User: The target is an anti-sigma factor antagonist from Verrucomicrobiota.

Target sequence: MKIEHDGTNLRVSEIGELNAVNASQFRDEVRAAMPRTPTSIEIDLTDTKFVDSSGLGALFALYKAANHSRDGVTLRLLNPRPPIQQLFELTQLHQLYEIARR

Starting antibody Fv, with heavy (H:) and light (L:) chains each numbered sequentially: VH: QVHLEESGGGLVKPGGSLRLSCVASGFTFDDYDMSWIRQAPGKGLEWLSYISYDGFLKSNADSMKGRFTISRDNARSSLYLQVHSLRVEDTAVYYCARLVIRKDGPSVFFDHWGQGTLVTVSS VL: QSALTQPPSASGTPGQRVTISCSGSSSNIGFYSVHWYQQLPGTAPKLLIYSNNKRPSGVPDRFSGSRSGTSASLAISGLRSEDEADYYCAAFEIFLLGHVFGTGTKVTVL

This is the structural model for those sequences.
């Protein structure tokens, strides 16, 4: 997992899986790296082969943390593979995160 | 018009297995996600399992702990629950239900239920 | 396994208003809409209220629902003897990729 800053914009990439083994670590590392007033948070799922309920819970917790004291943060999930896209549609997480291709 | 009919219940000994079936009619079955729900005698409703319209996405309640397999046959408009290693506490009426997913809300709910099939686990 | 919390019973006389509470958490009611199911004695559950406050066709307007925060409420106005049933709230739970039901409320018409 790689975390990059561009001002108040945060990008997280090189996520192979997001599951019960690593969901808490993902959540805690991204939260710790979050700017005080983030403009955007992008989670790049290009390399992501698998997401389970623990991973989805981490994305939900991150959404809550990013919006705790402020509206207007742009949250994006980049390049989800078709099975992961279907999971976002079931859970309606695409209403909290913008789904995008780059 | 929409109809769901469960079958395959009955009396079984502890440790036994059953295959429950749900036959759908009055709608395009392969457009809809489905679930199984059970209700033990005198108890509340308990969600058990979910399967997506295409069968690729599945989830299970912890109470089933790998003892059962949800599946569907869209060509036969049929939903299945294979239950293994049955215990007395698995005695319940088992329902199949059709899911609706709505973007406004967000909203995921059961709009139609079958009549249920009774599973009794007893020595 | 978690459940949404409901009072075990509620009662009223014909014509009264009865309310049923439903309490959950941020991962279910706090994000997902709440739905209500009616179960008449000896029958399967039936959808009563969906998406917090919407009625399917055939459900009288004396049934209403609301959601606020991590809680929801079902109200039955103009209580009738045919309303004597069990009532369950439900919501999707992201940590299960599935549903949680409320503990159920038995409504008695006195």
């Amino acid at each position: 997992m790689k975390i990059e800053h561009d001002g108040t914009n945060l990008r997280v990439s090189e996520i192979g899986e997001l599951n019960a083994v690593n969901a808490s670590q993902f959540r805690d590392e991204v939260r710790a790296a979050m700017p005080r007033t983030p403009t955007s948070i992008e989670i790049d799922l290009t390399d992501t082969k698998f997401v389970d309920s623990s991973g989805l819970g981490a994305l939900f917790a991150l959404y809550k943390a990013a919006n705790h004291s402020r509206d207007g943060v742009t949250l994006r999930l980049l390049n989800p593979r078709p099975p992961i896209q279907q999971l976002f549609e079931l859970t309606q997480l695409h209403q909290l995160y913008e789904i995008a291709r780059r | 018009q929409v109809h769901l009919e469960e079958s395959g219940g009955g009396l079984v000994k502890p440790g036994g297995s059953l295959r429950l079936s749900c036959v759908a009619s009055g709608f395009t079955f392969d457009d809809y996600d489905m679930s199984w729900i059970r209700q033990a005698p005198g108890k509340g409703l308990e969600w058990l399992s979910y399967i997506s319209y295409d069968g690729f996405l599945k989830s299970n309640a912890d109470s089933m702990k790998g003892r059962f397999t949800i599946s569907r046959d869209n060509a036969r408009s049929s939903l299945y629950l294979q239950v293994h290693s049955l215990r007395v506490e698995d005695t319940a009426v088992y329902y199949c239900a059709r899911l609706v997913i709505r973007k406004d809300g967000p909203s995921v709910f059961f709009d139609h239920w079958g009549q249920g099939t009774l599973v009794t686990v007893s020595s | 396994q978690s459940a949404l919390t409901q009072p075990p019973s509620a009662s009223g006389t014909p014509g009264q208003r009865v309310t049923i509470s439903c309490s959950g958490s941020s991962s279910n009611i706090g994000f997902y809409s709440v739905h209500w199911y009616q179960q008449l004695p000896g029958t399967a559950p039936k959808l009563l209220i969906y998406s917090n406050n919407k009625r399917p066709s055939g459900v009288p307007d004396r049934f209403s629902g609301s959601r606020s925060g991590t809680s929801a409420s079902l109200a039955i106005s103009g209580l009738r003897s045919e309303d004597e049933a069990d009532y369950y709230c439900a919501a999707f739970e992201i940590f299960l990729l599935g549903h949680v039901f409320g503990t159920g409320t038995k409504v008695t018409v006195l």

The structures, and every verdict on whether binding rises, falls or holds, are computed rather than measured.

Is H:Y50I predicted to be an improvement or a regression?

Model: Neither; it is predicted to perform on par, so the starting design stays. In CDR-H2, H:Y50 packs against target L90, which the smaller isoleucine only grazes. L:Y32 also loses its packing on target T91, and L:F92 on L90. The tyrosine ring appears dispensable.

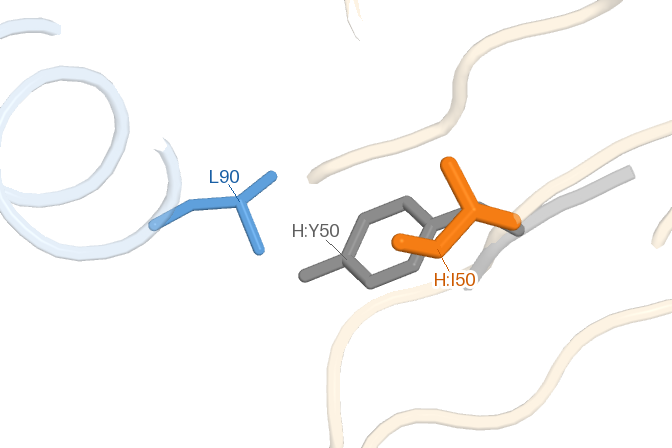
H:Y50I beside target L90, with the old side chain gray, the new one orange and target residues blue. Only one of the repeated predictions is pictured each time, with dashes for its possible hydrogen bonds; the text goes by what most predictions agree on, which may be fewer bonds.

User: After L:Y32D, how well does the antibody bind?

Model: Probably far less well, and the mutation is dropped. L:Y32 in CDR-L1 packs on target T91 and hydrogen-bonds to its backbone. With aspartate, no reliable complex emerges. A short, charged side chain likely cannot reach that backbone or replace the ring.

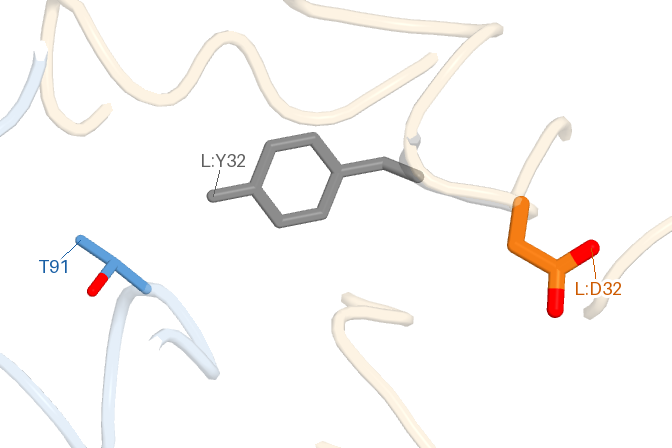
L:Y32D laid onto the earlier pose, with target T91.

User: Does L:S26Y damage the interface?

Model: No, binding likely holds, though without a gain the serine stays. This CDR-L1 position trades a hydrogen bond to target K64 for packing on F60 and K64, while L:L97 loses contact with target L87. The gains and losses may cancel.

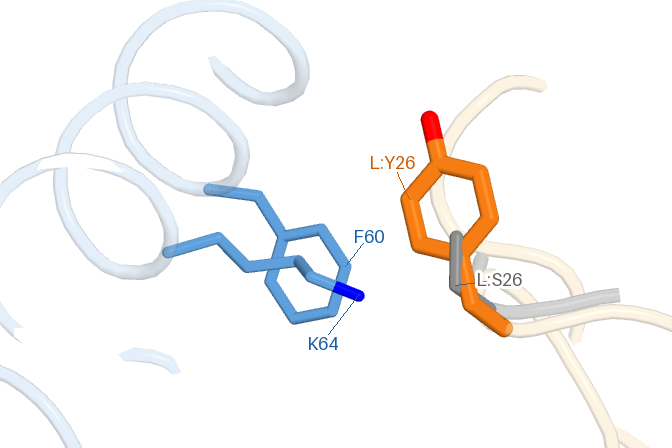
L:S26Y with target F60 and K64.

User: Is L:F95M an improvement or a regression over the best design so far?

Model: Neither, by prediction, so L:F95 remains. Both residues at this CDR-L3 position lie against target G57 and hydrogen-bond to S53 through their own backbone. That bond needs no particular side chain, and methionine seems to cover the small glycine as well as a ring does.

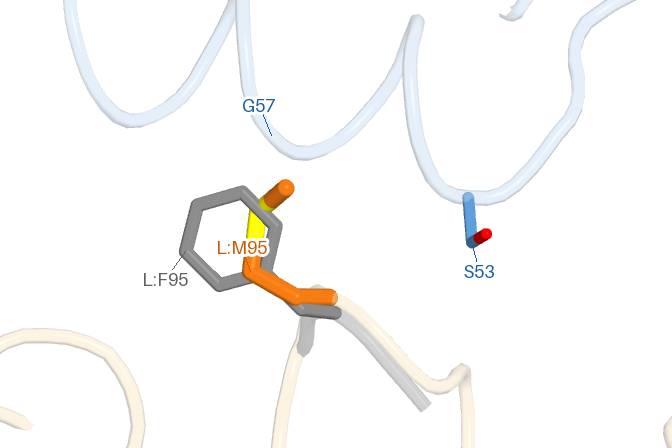
L:F95M with target S53 and G57.

User: How does binding look after L:I94M?

Model: Probably about the same as before, and it is not adopted. L:I94 in CDR-L3 packs on target L56, F60 and T91. Methionine keeps the first two but loses T91, and the L:S26 bond to target K64 disappears. This largely hydrophobic patch seems to tolerate a flexible nonpolar chain.

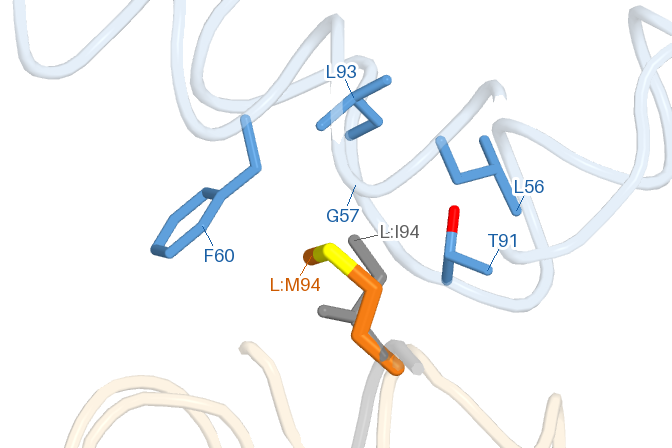
L:I94M with target L56, G57, F60, T91 and L93.

User: Would L:F31L hurt the interface?

Model: Yes, binding likely suffers, so the phenylalanine is kept. L:F31 in CDR-L1 spans target F60 and L96, whereas leucine reaches only F60. It is still hydrophobic, but its size or shape may suit the site less well.

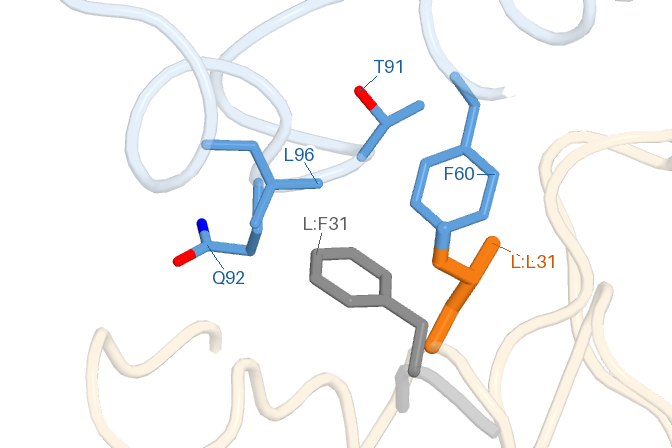
L:F31L with target F60, T91, Q92 and L96.

User: Is H:P106I a step forward or back?

Model: A large predicted step back, and it is discarded. H:P106 in CDR-H3 rests against Q92, in a loop of the target. The isoleucine variant has no dependable binding pose. Proline restricts the backbone, so it may hold CDR-H3 in a shape that fits.

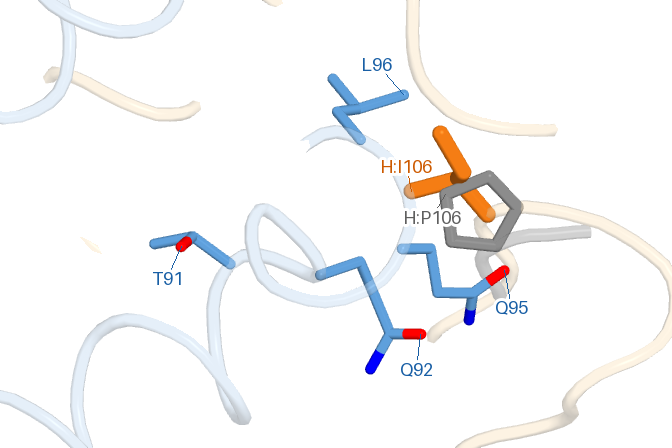
H:P106I with target T91, Q92, Q95 and L96.

User: How well does the antibody bind with L:F31N?

Model: Probably much less well, so L:F31 stays. The ring's packing on target F60 and L96 gives way to a complex that cannot be modelled with confidence. A small polar amide is presumably a poor partner for those two nonpolar side chains.

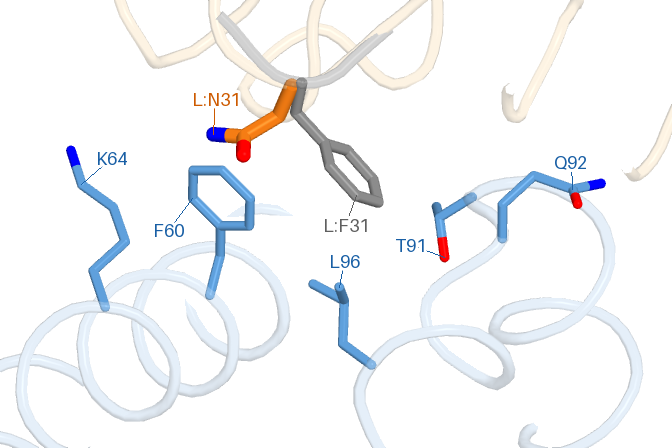
L:F31N laid onto the earlier pose, with target F60, K64, T91, Q92 and L96.

User: Does L:S26F harm binding?

Model: No, binding likely holds, and the best design so far is unchanged. Like tyrosine, phenylalanine replaces the hydrogen bond to target K64 with packing on F60 and K64. Neither ring brings an advantage, which suggests that this position contributes little.

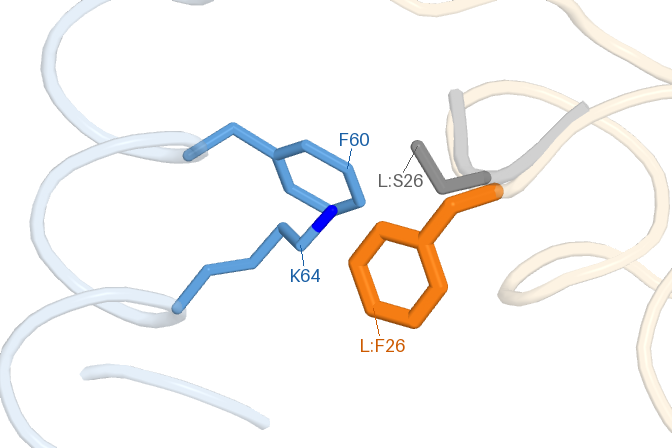
L:S26F with target F60 and K64.

User: Is L:F31I an improvement or a regression?

Model: Neither; it is predicted to be on par and is not carried forward. Isoleucine keeps target F60 but loses L96, and the contacts of L:S26 with target K64 and L:L97 with L87 also go. Leucine lost L96 too and fared worse, so that loss alone cannot explain its result. The contacts do not show why isoleucine is tolerated.

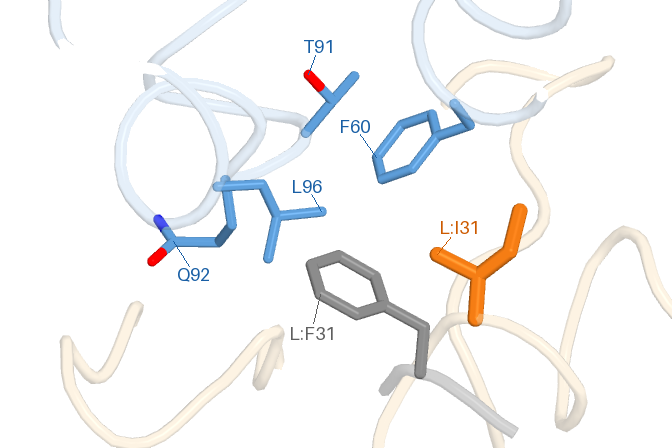
L:F31I with target F60, T91, Q92 and L96.

User: After L:F31H, how well does it bind?

Model: Probably far less well, and the mutation is set aside. Histidine is aromatic but polar, and no credible pose replaces the one with phenylalanine on target F60 and L96. Taken with asparagine, this suggests that hydrophobicity matters more here than having a ring.

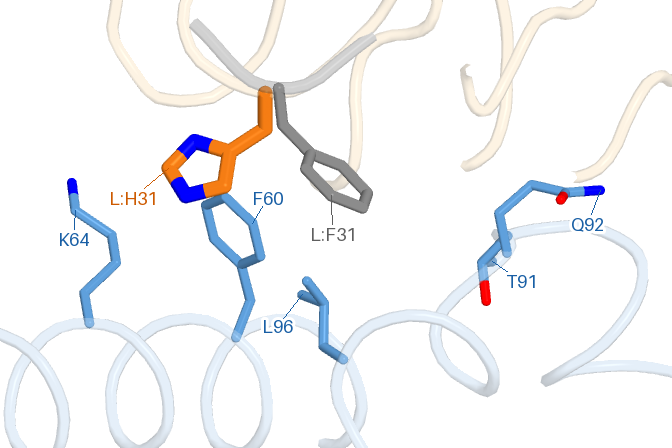
L:F31H laid onto the earlier pose, with target F60, K64, T91, Q92 and L96.

User: Does L:I94L damage the interface?

Model: No, it likely benefits binding, and this becomes the best design so far. Leucine packs on target L56, F60 and T91 just as isoleucine does, while the L:S26 bond to target K64 is lost. The contacts do not explain the gain. Branching farther from the backbone may fit this patch more comfortably.

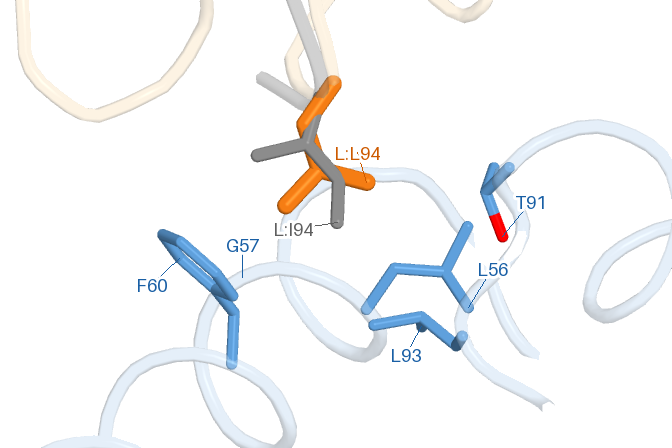
L:I94L with target L56, G57, F60, T91 and L93.

User: With L:I94L in place, is H:L57N an improvement or a regression?

Model: Neither, as modelled, so H:L57 is retained. This CDR-H2 leucine packs on target Q86, L87 and L90. Asparagine keeps L87 and hydrogen-bonds to Q86 and the backbone of P83. Elsewhere, H:I101 loses target Q92 and L:L94 loses L56. The new polar bonds may offset the lost packing.

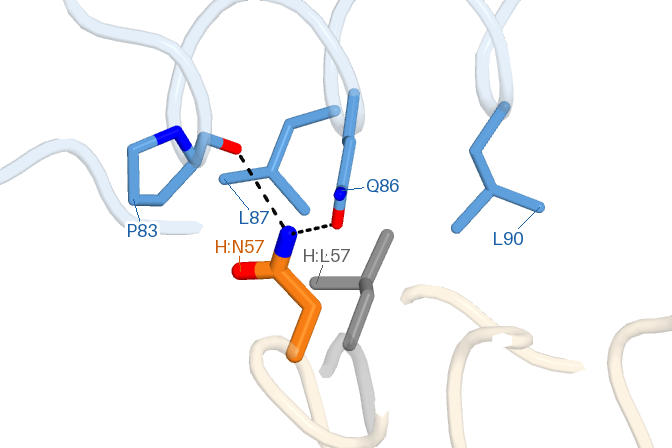
H:L57N with target P83, Q86, L87 and L90.

User: How well does the antibody bind after L:F92H?

Model: Probably much less well, so it is not kept. L:F92 in CDR-L3 packs against target L90 and T91, and with histidine the prediction settles on no trustworthy pose. Burying polar ring nitrogens against this helical surface is likely costly.

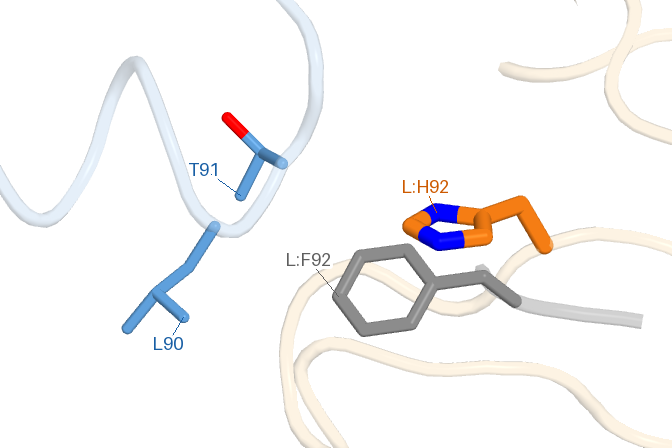
L:F92H with target L90 and T91.

User: Would L:L97I weaken the interface?

Model: No, it likely strengthens binding and joins L:I94L in the best design so far. In the design entering this round, L:L97 in CDR-L3 packs on target S53, L56 and L87, and isoleucine touches the same three. The contacts leave the gain unexplained, though branching nearer the backbone may improve the fit or steady the loop.

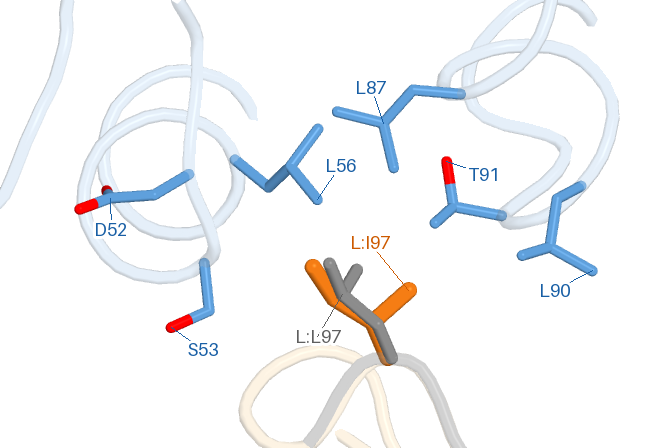
L:L97I with target D52, S53, L56, L87, L90 and T91.

User: Is H:I101S an improvement or a regression?

Model: A predicted regression, so the isoleucine stays. H:I101 in CDR-H3 packs on target L90 and Q92, while serine makes no consistent contact. The hydrogen bonds from H:S52 to target Q86 and from the H:K103 backbone to Q95 vanish too. The isoleucine may therefore help seat the heavy chain as a whole.

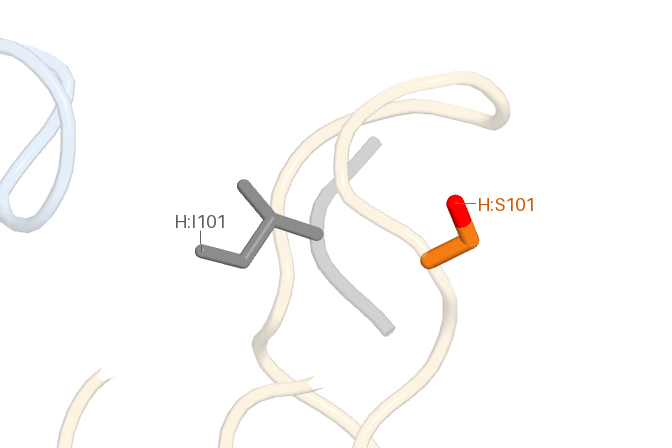
H:I101S, with the old binder laid onto the new pose and no target residue close enough to draw.

User: After H:G105E, how well does it bind?

Model: Probably better than before, and the mutation is carried forward. H:G105 in CDR-H3 has no lasting contact with the target, and glutamate only brushes target Q92 and Q95. Such light contact hardly explains the gain. Replacing a flexible glycine may stiffen the loop, with a polar side chain suiting the neighboring glutamines.

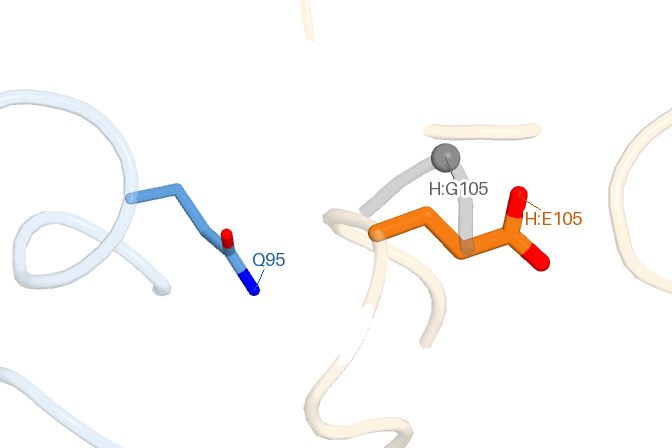
H:G105E with target Q95.

User: Which design is best overall?

Model: The one combining L:I94L, L:L97I and H:G105E. It is predicted to bind far better than the starting design, with a confidently modelled interface. In it, target Q92 also accepts or donates a hydrogen bond with the H:R102 backbone and packs against L:F31 and L:Y32. Meanwhile, H:I101 no longer packs on Q92, nor L:L94 on T91.

Final sequence: VH: QVHLEESGGGLVKPGGSLRLSCVASGFTFDDYDMSWIRQAPGKGLEWLSYISYDGFLKSNADSMKGRFTISRDNARSSLYLQVHSLRVEDTAVYYCARLVIRKDEPSVFFDHWGQGTLVTVSS VL: QSALTQPPSASGTPGQRVTISCSGSSSNIGFYSVHWYQQLPGTAPKLLIYSNNKRPSGVPDRFSGSRSGTSASLAISGLRSEDEADYYCAAFELFLIGHVFGTGTKVTVL

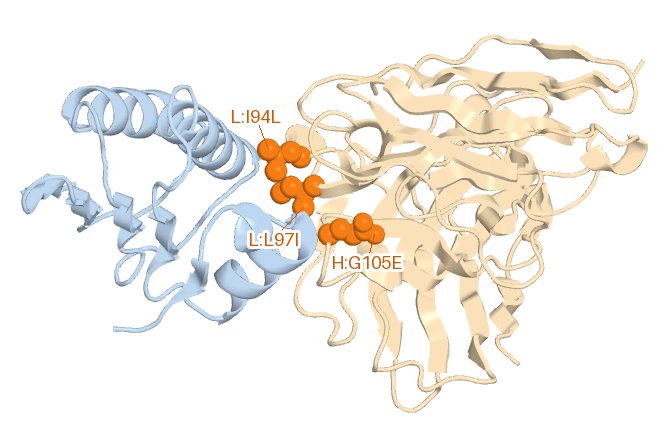
The whole final complex, with the target pale blue, the binder pale orange and the side chains that differ from the start as orange spheres.

User: What does this target want from a binder?

Model: The predictions favor nonpolar side chains across the helical surface formed by target L56, F60, L87, L90, T91 and L96. That means phenylalanine at L:92 and phenylalanine or isoleucine at L:31, with tyrosine at L:32 bonding to the T91 backbone. Shape matters as well, since leucine is preferred at L:94 and isoleucine at L:97.

Around target L90, Q92 and Q95, they favor a CDR-H3 with hydrophobic H:I101, rigid H:P106 and glutamate at H:105. H:S52 and H:D54 hydrogen-bond to target Q86, though neither was varied. Positions H:50, H:57, L:26 and L:95 tolerate the replacements tried, without predicted gain.

The changes to avoid are polar residues at L:31 and L:92, including histidine, as well as leucine at L:31, aspartate at L:32, serine at H:101 and isoleucine at H:106.